Side-chain replacements at the interface between a nanobody and a bacterial hydrolase

The target is a bacterial hydrolase, or possibly one domain of it, with the sequence: MPKPPRRLEKNSIALVVIDIQQLFRPLIHEADLVIANASRLIRFADKLDIPILLTEHYPQKLGPTVTELSDLIPRVEPIEKISFSCAGDHHFMSRLKSTHREQVVLCGIETHVCVYQTARDLLEEGYQVVVAADAVSSRQVSNRNLGLAYMRDIGVQVMTSEMSFFELLRIARTDDFRTVADILKENPRPGRASPSPASRKAGA

The starting binder is a nanobody (VHH) with the sequence: DVQLQASGGGSVQAGGSLRLSCVASQNISSFYALGWYRQVPGSQRERVALINNDFIQYAGSVEGRFTISRDNAKNSIYLQMNNLKPEDSAVYYCRAKSESPYWGQGTQVTVSS

A model of the two together, with the target as the first chain:
Amino acid sequence: MPKPPRRLEKNSIALVVIDIQQLFRPLIHEADLVIANASRLIRFADKLDIPILLTEHYPQKLGPTVTELSDLIPRVEPIEKISFSCAGDHHFMSRLKSTHREQVVLCGIETHVCVYQTARDLLEEGYQVVVAADAVSSRQVSNRNLGLAYMRDIGVQVMTSEMSFFELLRIARTDDFRTVADILKENPRPGRASPSPASRKAGA
Amino acid sequence: DVQLQASGGGSVQAGGSLRLSCVASQNISSFYALGWYRQVPGSQRERVALINNDFIQYAGSVEGRFTISRDNAKNSIYLQMNNLKPEDSAVYYCRAKSESPYWGQGTQVTVSS
Repeated sequence: MPKPPRRLEKNSIALVVIDIQQLFRPLIHEADLVIANASRLIRFADKLDIPILLTEHYPQKLGPTVTELSDLIPRVEPIEKISFSCAGDHHFMSRLKSTHREQVVLCGIETHVCVYQTARDLLEEGYQVVVAADAVSSRQVSNRNLGLAYMRDIGVQVMTSEMSFFELLRIARTDDFRTVADILKENPRPGRASPSPASRKAGA
Repeated sequence: DVQLQASGGGSVQAGGSLRLSCVASQNISSFYALGWYRQVPGSQRERVALINNDFIQYAGSVEGRFTISRDNAKNSIYLQMNNLKPEDSAVYYCRAKSESPYWGQGTQVTVSS
């Protein structure tokens, strides 16, 4: 029987937030749920000093990262790319290697394009790769579902955001657990839209 | 080789207003992203206001108080800062981006209580 992968460890993990951009938002299945769970992942990572990488695909055309997420990490500059895989961008790979982290949690859009290709490339680079299944999506549900299934088949660990939180914490009532307790109490659900702050357009 | 010259900083009492200006050495319509960032010594630089194509965004801490604008004819970017608070004290940098980011030299804003 093959051994299970290593558990996620706070000091071994980085969070990668992929292409959650303004012009994708209206096109993506359950975009508000993706944003809510990505927000939880970002806040969890920030509170526990886990490195966060943020990407934007061709933001000249697709606009900036949605306000709900960019507001949480004003100190994180997006890495702009035109490659579908984040690993196809030299600045992304240099930044990721500089974290000295062996484990990566991915969230973002689209599951079957940028998320999938990034996950595949990072596996080939020797990373342990997790995808947060409740924090990824695609324009079509079938592409999200097949993307997640194929990532599992090639060795990506498919988890919910909450699975990753509790695996990182291990033990209740620690200082780390108390630091993120309010995040753990949140329960985002499909079909429950949270109003997003409207982004302002220049001259719109 | 783009140069950005930031100005308009100064000292003001809490509740006051300042207007920052940033003049670019070339046509600002060639940049898809224009913004203002700020930095307190010992801290990382943080995004304050952004124009990205037609989208305008603000950090939550300044929303409703600050307004970013542009004047293409004057190659200028502005930040109107109202109802200033002591926590707004920082060096403010303008930024213009196309393929690469270009930064202004910064202008100091000091808000006294």

Residues are numbered sequentially along each chain, without an antibody numbering scheme. All structures and binding effects described here come from computation, not from experiment.

The site on the target comprises Q22, L23, P59, Q60, T67, S70 and D71 in helices, E80 in a strand, and the loop residues G63 to V66, P74, R75, E77 and P78. In the starting complex, the binder's CDR2 covers the surface around target P64 and also reaches R200 to A202, near the target's C terminus. Binder Y32 in CDR1 and K97 in CDR3 meet target E80, binder Y37 and R95 meet target E77, and the framework residues Q44, E46 and R47 lie along target P74 and R75.

The first design carries the CDR2 replacement D54L and is far inferior to the starting nanobody by the score. The aspartate rests against target K201 and shares a backbone hydrogen bond with target A202. With leucine, the binder cannot be placed reliably, so there are no new contacts to interpret. The loop may need a polar residue here. The starting sequence remains the current lead.

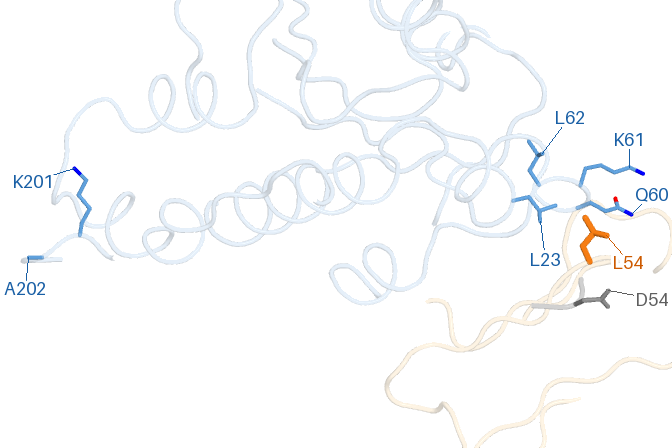
Binder D54L, with the old side chain in gray, the new one in orange, and target residues including Q60, K201 and A202 in blue. Only one of the repeated predictions is pictured each time, with dashes for its possible hydrogen bonds; the text follows the consensus of the predictions, so the two can differ.

Combining L50E, N52L and A59L, all in CDR2, gives a design that is superior by the score. Binder position 52 moves its contact from target P64 to P59. At binder position 59, an alanine that only grazes target D71 becomes a leucine lying against target P74. Binder E50 finds no consistent partner, where leucine brushed target P64. Elsewhere, binder K97 gains a salt bridge to target E77, and binder R47 loses its hydrogen bond to target S70. Leucine against a nonpolar proline ring is a plausible source of the gain, although no single replacement can be credited. All three pass into the current lead.

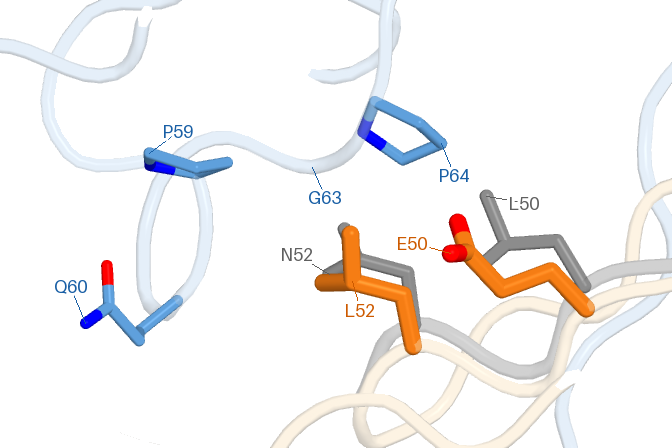
Binder N52L and L50E beside target P59, Q60, G63 and P64.

With F55W added in CDR2, the design is expected to be a stronger binder. The phenylalanine touches target Q22, L23, G63 and P64, and the tryptophan keeps these partners except for L23. The salt bridge from binder K97 to target E77 also disappears. The contacts alone do not explain the improvement, though the broader indole ring may cover the glycine and proline surface better. W55 is carried forward.

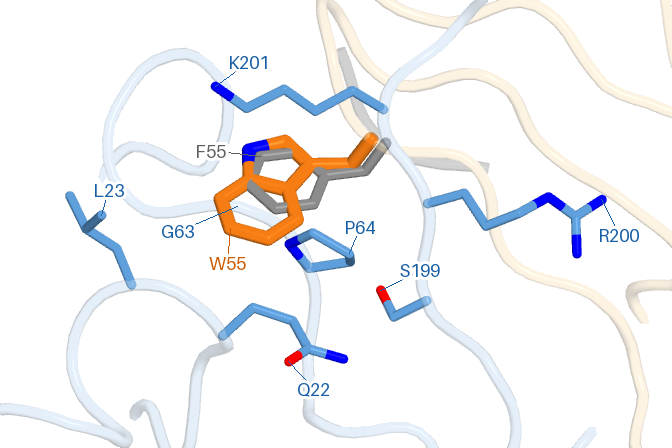
Binder F55W among target residues including Q22, L23, G63 and P64.

D54Q leaves the design about level with the current lead by the score. In this background the binder's aspartate only skims target R200, and the glutamine has no persistent contact. Exchanging polar residues at the margin of the interface seems to matter little, and D54 is retained.

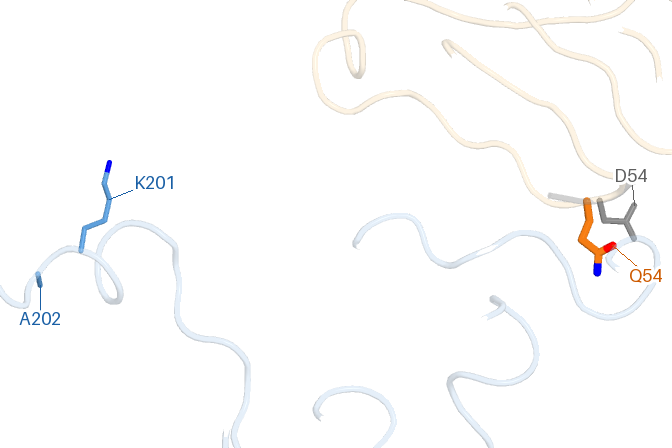
Binder D54Q with target K201 and A202.

The L52W design is expected to be a much weaker binder. Leucine lies against target P59, whereas tryptophan extends over G63 and P64 as well. In the framework, packing against target R75 passes from binder Q44 to E46. Touching more of the target does not guarantee a better fit: the large ring may crowd a surface that binder W55 already occupies. The current lead keeps L52.

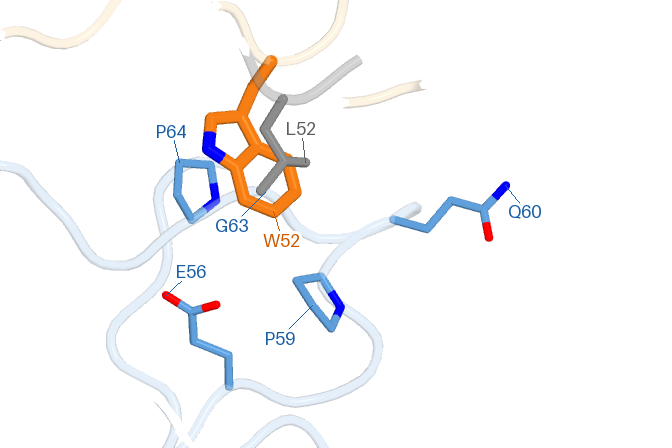
Binder L52W with target E56, P59, Q60, G63 and P64.

E50L, which restores the starting residue, makes the design superior by the score. Glutamate has no stable partner, while leucine now settles against target P64. Binder Y37 also regains its hydrogen bond to target E77, and binder K97 packs against target E80. A nonpolar side chain probably suits the proline better than a carboxylate, which is costly to shield from water. The result also suggests that the earlier triple replacement succeeded despite L50E. This design becomes the current lead.

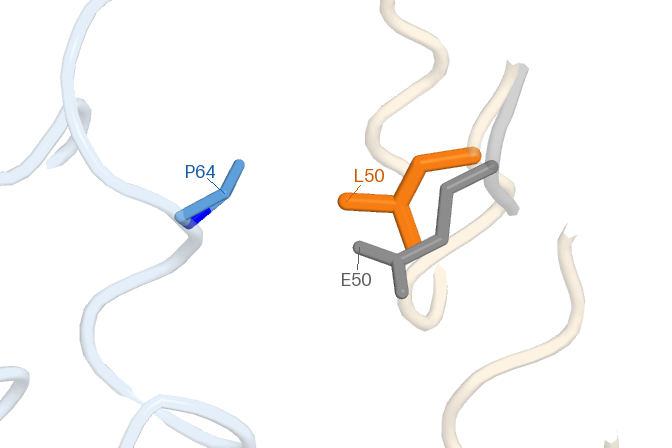
Binder E50L next to target P64.

In CDR1, Y32R yields a design that is inferior by the score. Tyrosine lies against target Q60 and E80 and forms a hydrogen bond to the latter. Arginine keeps the Q60 contact and makes a salt bridge with E80, but no longer packs against it. Since binder K97 already pairs with that glutamate, another positive charge may add too little to repay the loss of the ring. Y32 stays.

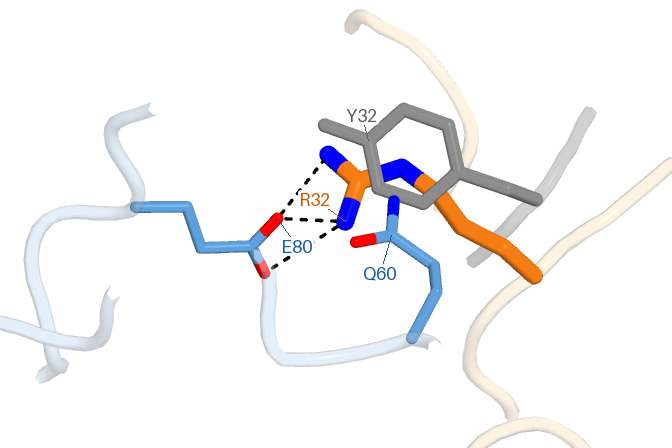
Binder Y32R with target Q60 and E80.

The design with N53T in CDR2 is expected to bind about as well as the current lead. Both asparagine and threonine form a hydrogen bond to the backbone of target Q60. Threonine adds some packing there, and binder L52 reaches target G63, without evident benefit. The replacement is not adopted.

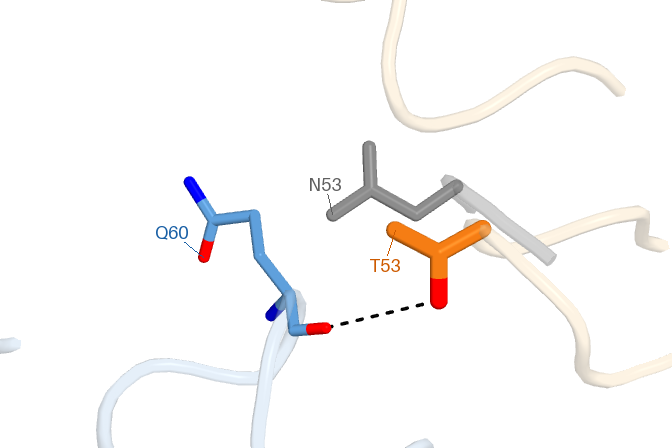
Binder N53T beside target Q60.

Together, the CDR2 replacements L52F, Q57R and Y58R make a design far inferior by the score. Binder F52 adds target G63 to the P59 and P64 contacts that leucine now makes. Binder R57 keeps glutamine's hydrogen bond to the backbone of target T65 and gains one to S70, but leaves P64. Binder position 58 hardly reaches target D71 with either side chain. The pose shifts, giving binder R47 new hydrogen bonds and breaking the one between binder G60 and target D71. The ring at position 52 recalls L52W, but the loss cannot be divided among the three replacements, and none is kept.

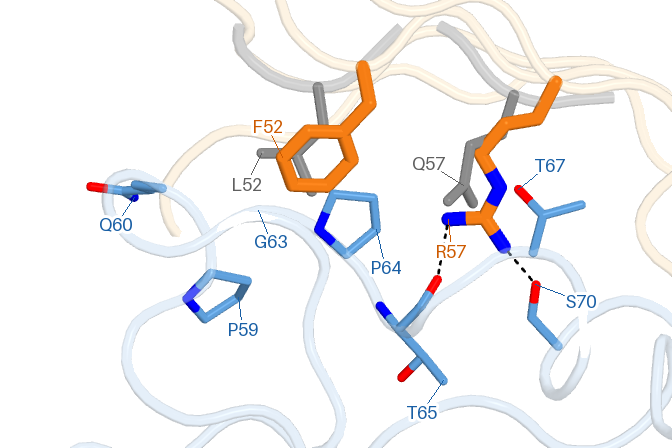
Binder Q57R and L52F with target residues including P59, P64, T65 and S70.

A design bearing Y32N, W55F and L59A is expected to be a far weaker binder. Binder N32 still touches target Q60 but loses E80. Binder F55 leaves target Q22 and lies along K61 to P64, while binder A59 gives up target P74 for a glancing contact with D71. The hydrogen bonds from binder Y37 to target E77 and from binder R47 to target P74 also vanish. Shrinking these side chains together appears to loosen the interface across its width, and the current lead is unchanged.

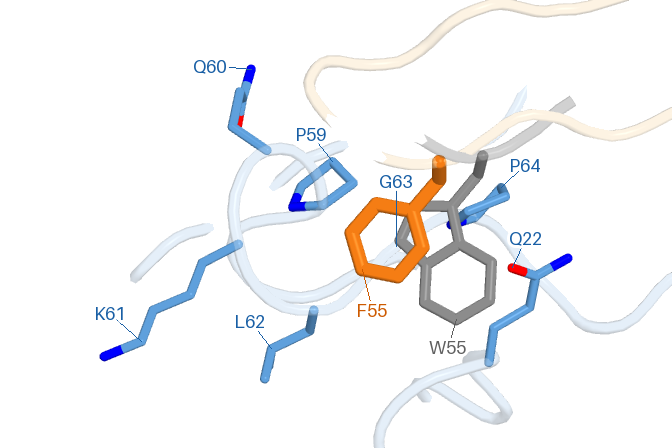
Binder W55F with target Q22 and the stretch from P59 to P64.

The combination of Y32L, L50Y and L59R is greatly inferior by the score. Binder L32 retains target Q60 but not E80, and binder Y50 sits on target P64 as leucine does. Binder R59 stays against target P74 and adds a salt bridge and a hydrogen bond to D71. Meanwhile, framework residues Y37, E46 and R47 lose their polar links to target E77, R75 and P74, respectively. These losses and that of E80 plausibly outweigh the new charge pair, though which replacement matters most is unresolved. The design is set aside.

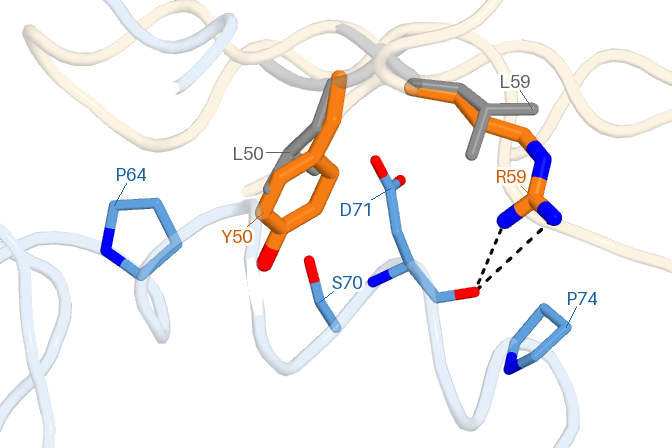
Binder L59R and L50Y with target P64, S70, D71 and P74, the old binder being superimposed on the new pose.

N53S produces a design essentially equivalent to the current lead by the score. Serine preserves asparagine's hydrogen bond to the backbone of target Q60, and binder L52 again picks up target G63. Taken with N53T, this suggests that several small polar residues can serve here. N53 remains in place.

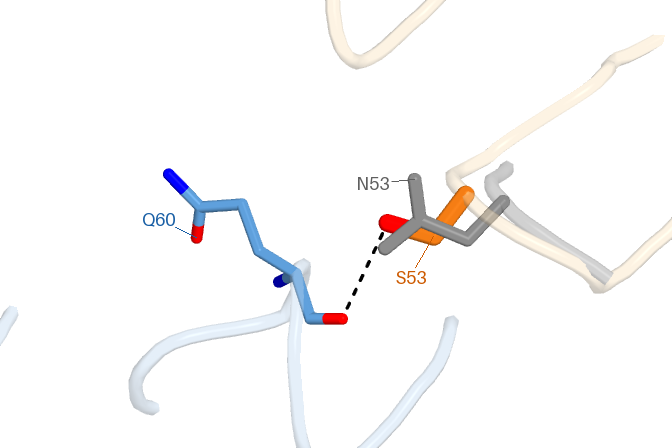
Binder N53S beside target Q60.

When Y32H, L52Y and N53S are made together, the design is expected to be a much weaker binder. Binder H32 keeps the contact with target Q60 and the hydrogen bond to E80, but loses tyrosine's packing against E80. Binder Y52 remains on target P59 and P64 and adds hydrogen bonds to target E56 and E80, while binder S53 now scarcely reaches target Q60. Because N53S alone is neutral, the other two replacements or their interplay with it are the likelier cause. None is carried forward.

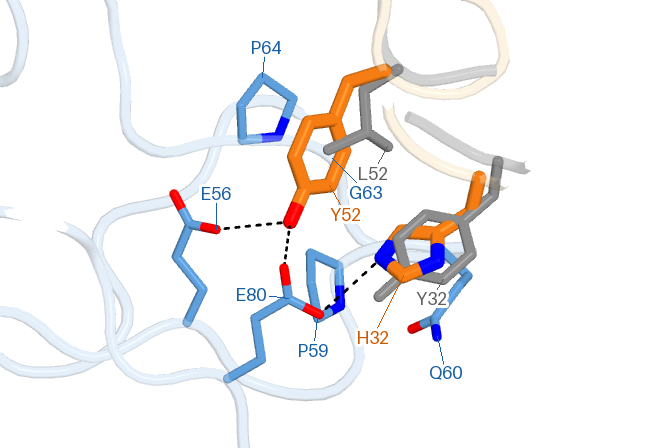
Binder L52Y and Y32H with target residues including E56, P59, P64 and E80.

On its own, Q57Y in CDR2 leaves the design far inferior by the score. Glutamine lies against target P64 and forms a hydrogen bond to the backbone of T65. Tyrosine touches target Q22, P64 and S199 but lacks that bond, and binder W55 loses its hold on target G63 and P64. The new ring therefore seems both to remove a polar anchor and to displace its neighbor. The current lead retains Q57.

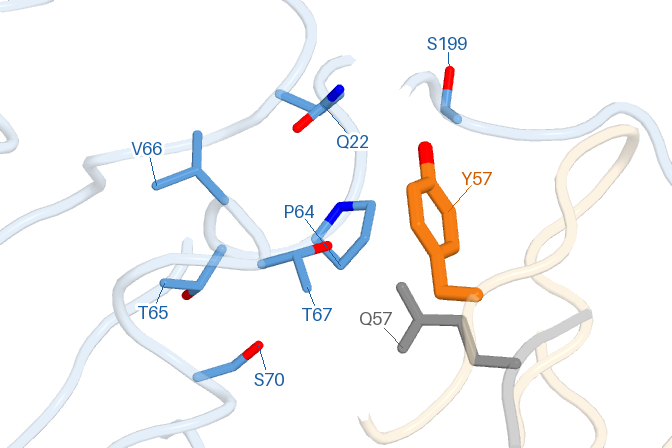
Binder Q57Y with target residues including Q22, P64, T65 and S199.

The design that joins Y32L, W55F and Q57Y is expected to be a far weaker binder. In the current lead, binder Y32 engages target Q60 and E80, while binder W55 and Q57 cover target Q22 and G63 to T65. No trustworthy arrangement emerges for the new complex, so its contacts cannot explain the result, although the outcome agrees with that of Q57Y alone. The current lead stands.

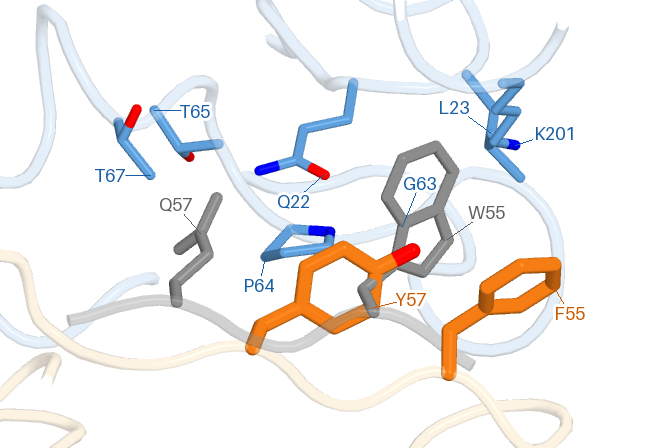
Binder Q57Y and W55F with target residues including Q22, G63, P64 and T65.

The best design overall is thus the one reached with E50L. It differs from the starting nanobody by N52L, F55W and A59L, is far superior to it by the score, and has a confidently predicted interface. Its sequence is: DVQLQASGGGSVQAGGSLRLSCVASQNISSFYALGWYRQVPGSQRERVALILNDWIQYLGSVEGRFTISRDNAKNSIYLQMNNLKPEDSAVYYCRAKSESPYWGQGTQVTVSS

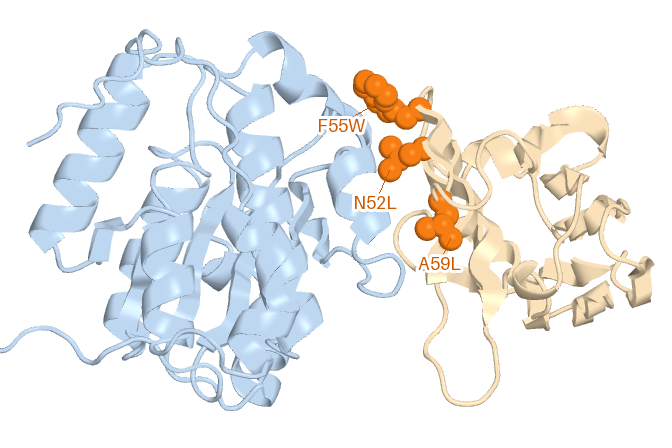
The whole final complex, with the target in pale blue, the binder in pale orange, and side chains that differ from the start as orange spheres.

Against this target, the predictions favor nonpolar side chains of the appropriate size over the prolines of the site. Binder L50 and L52 cover target P64, with L52 also on P59; binder W55 spans target Q22, G63 and P64; and binder L59 meets target P74. The gains from L50 and W55 are seen individually, whereas those from L52 and L59 are never separated. Around this packing, the favored design keeps its polar anchors: binder Y32 and K97 on target E80, binder Q57 on the backbone of target T65, binder Y37 and R95 on target E77, and binder E46 and R47 on target R75 and P74. Binder position 53 accepts asparagine, serine or threonine, and position 54 accepts aspartate or glutamine.

The predictions disfavor glutamate at binder position 50, leucine at 54 (at least in the starting background), tyrosine at 57, and tryptophan, probably along with other aromatic rings, at 52. Every design lacking Y32 also fares worse, although only arginine is tested there alone. Added contacts or salt bridges are no assurance of a better design, and the predictions favor side chains that fit their own patch while leaving neighboring anchors in place.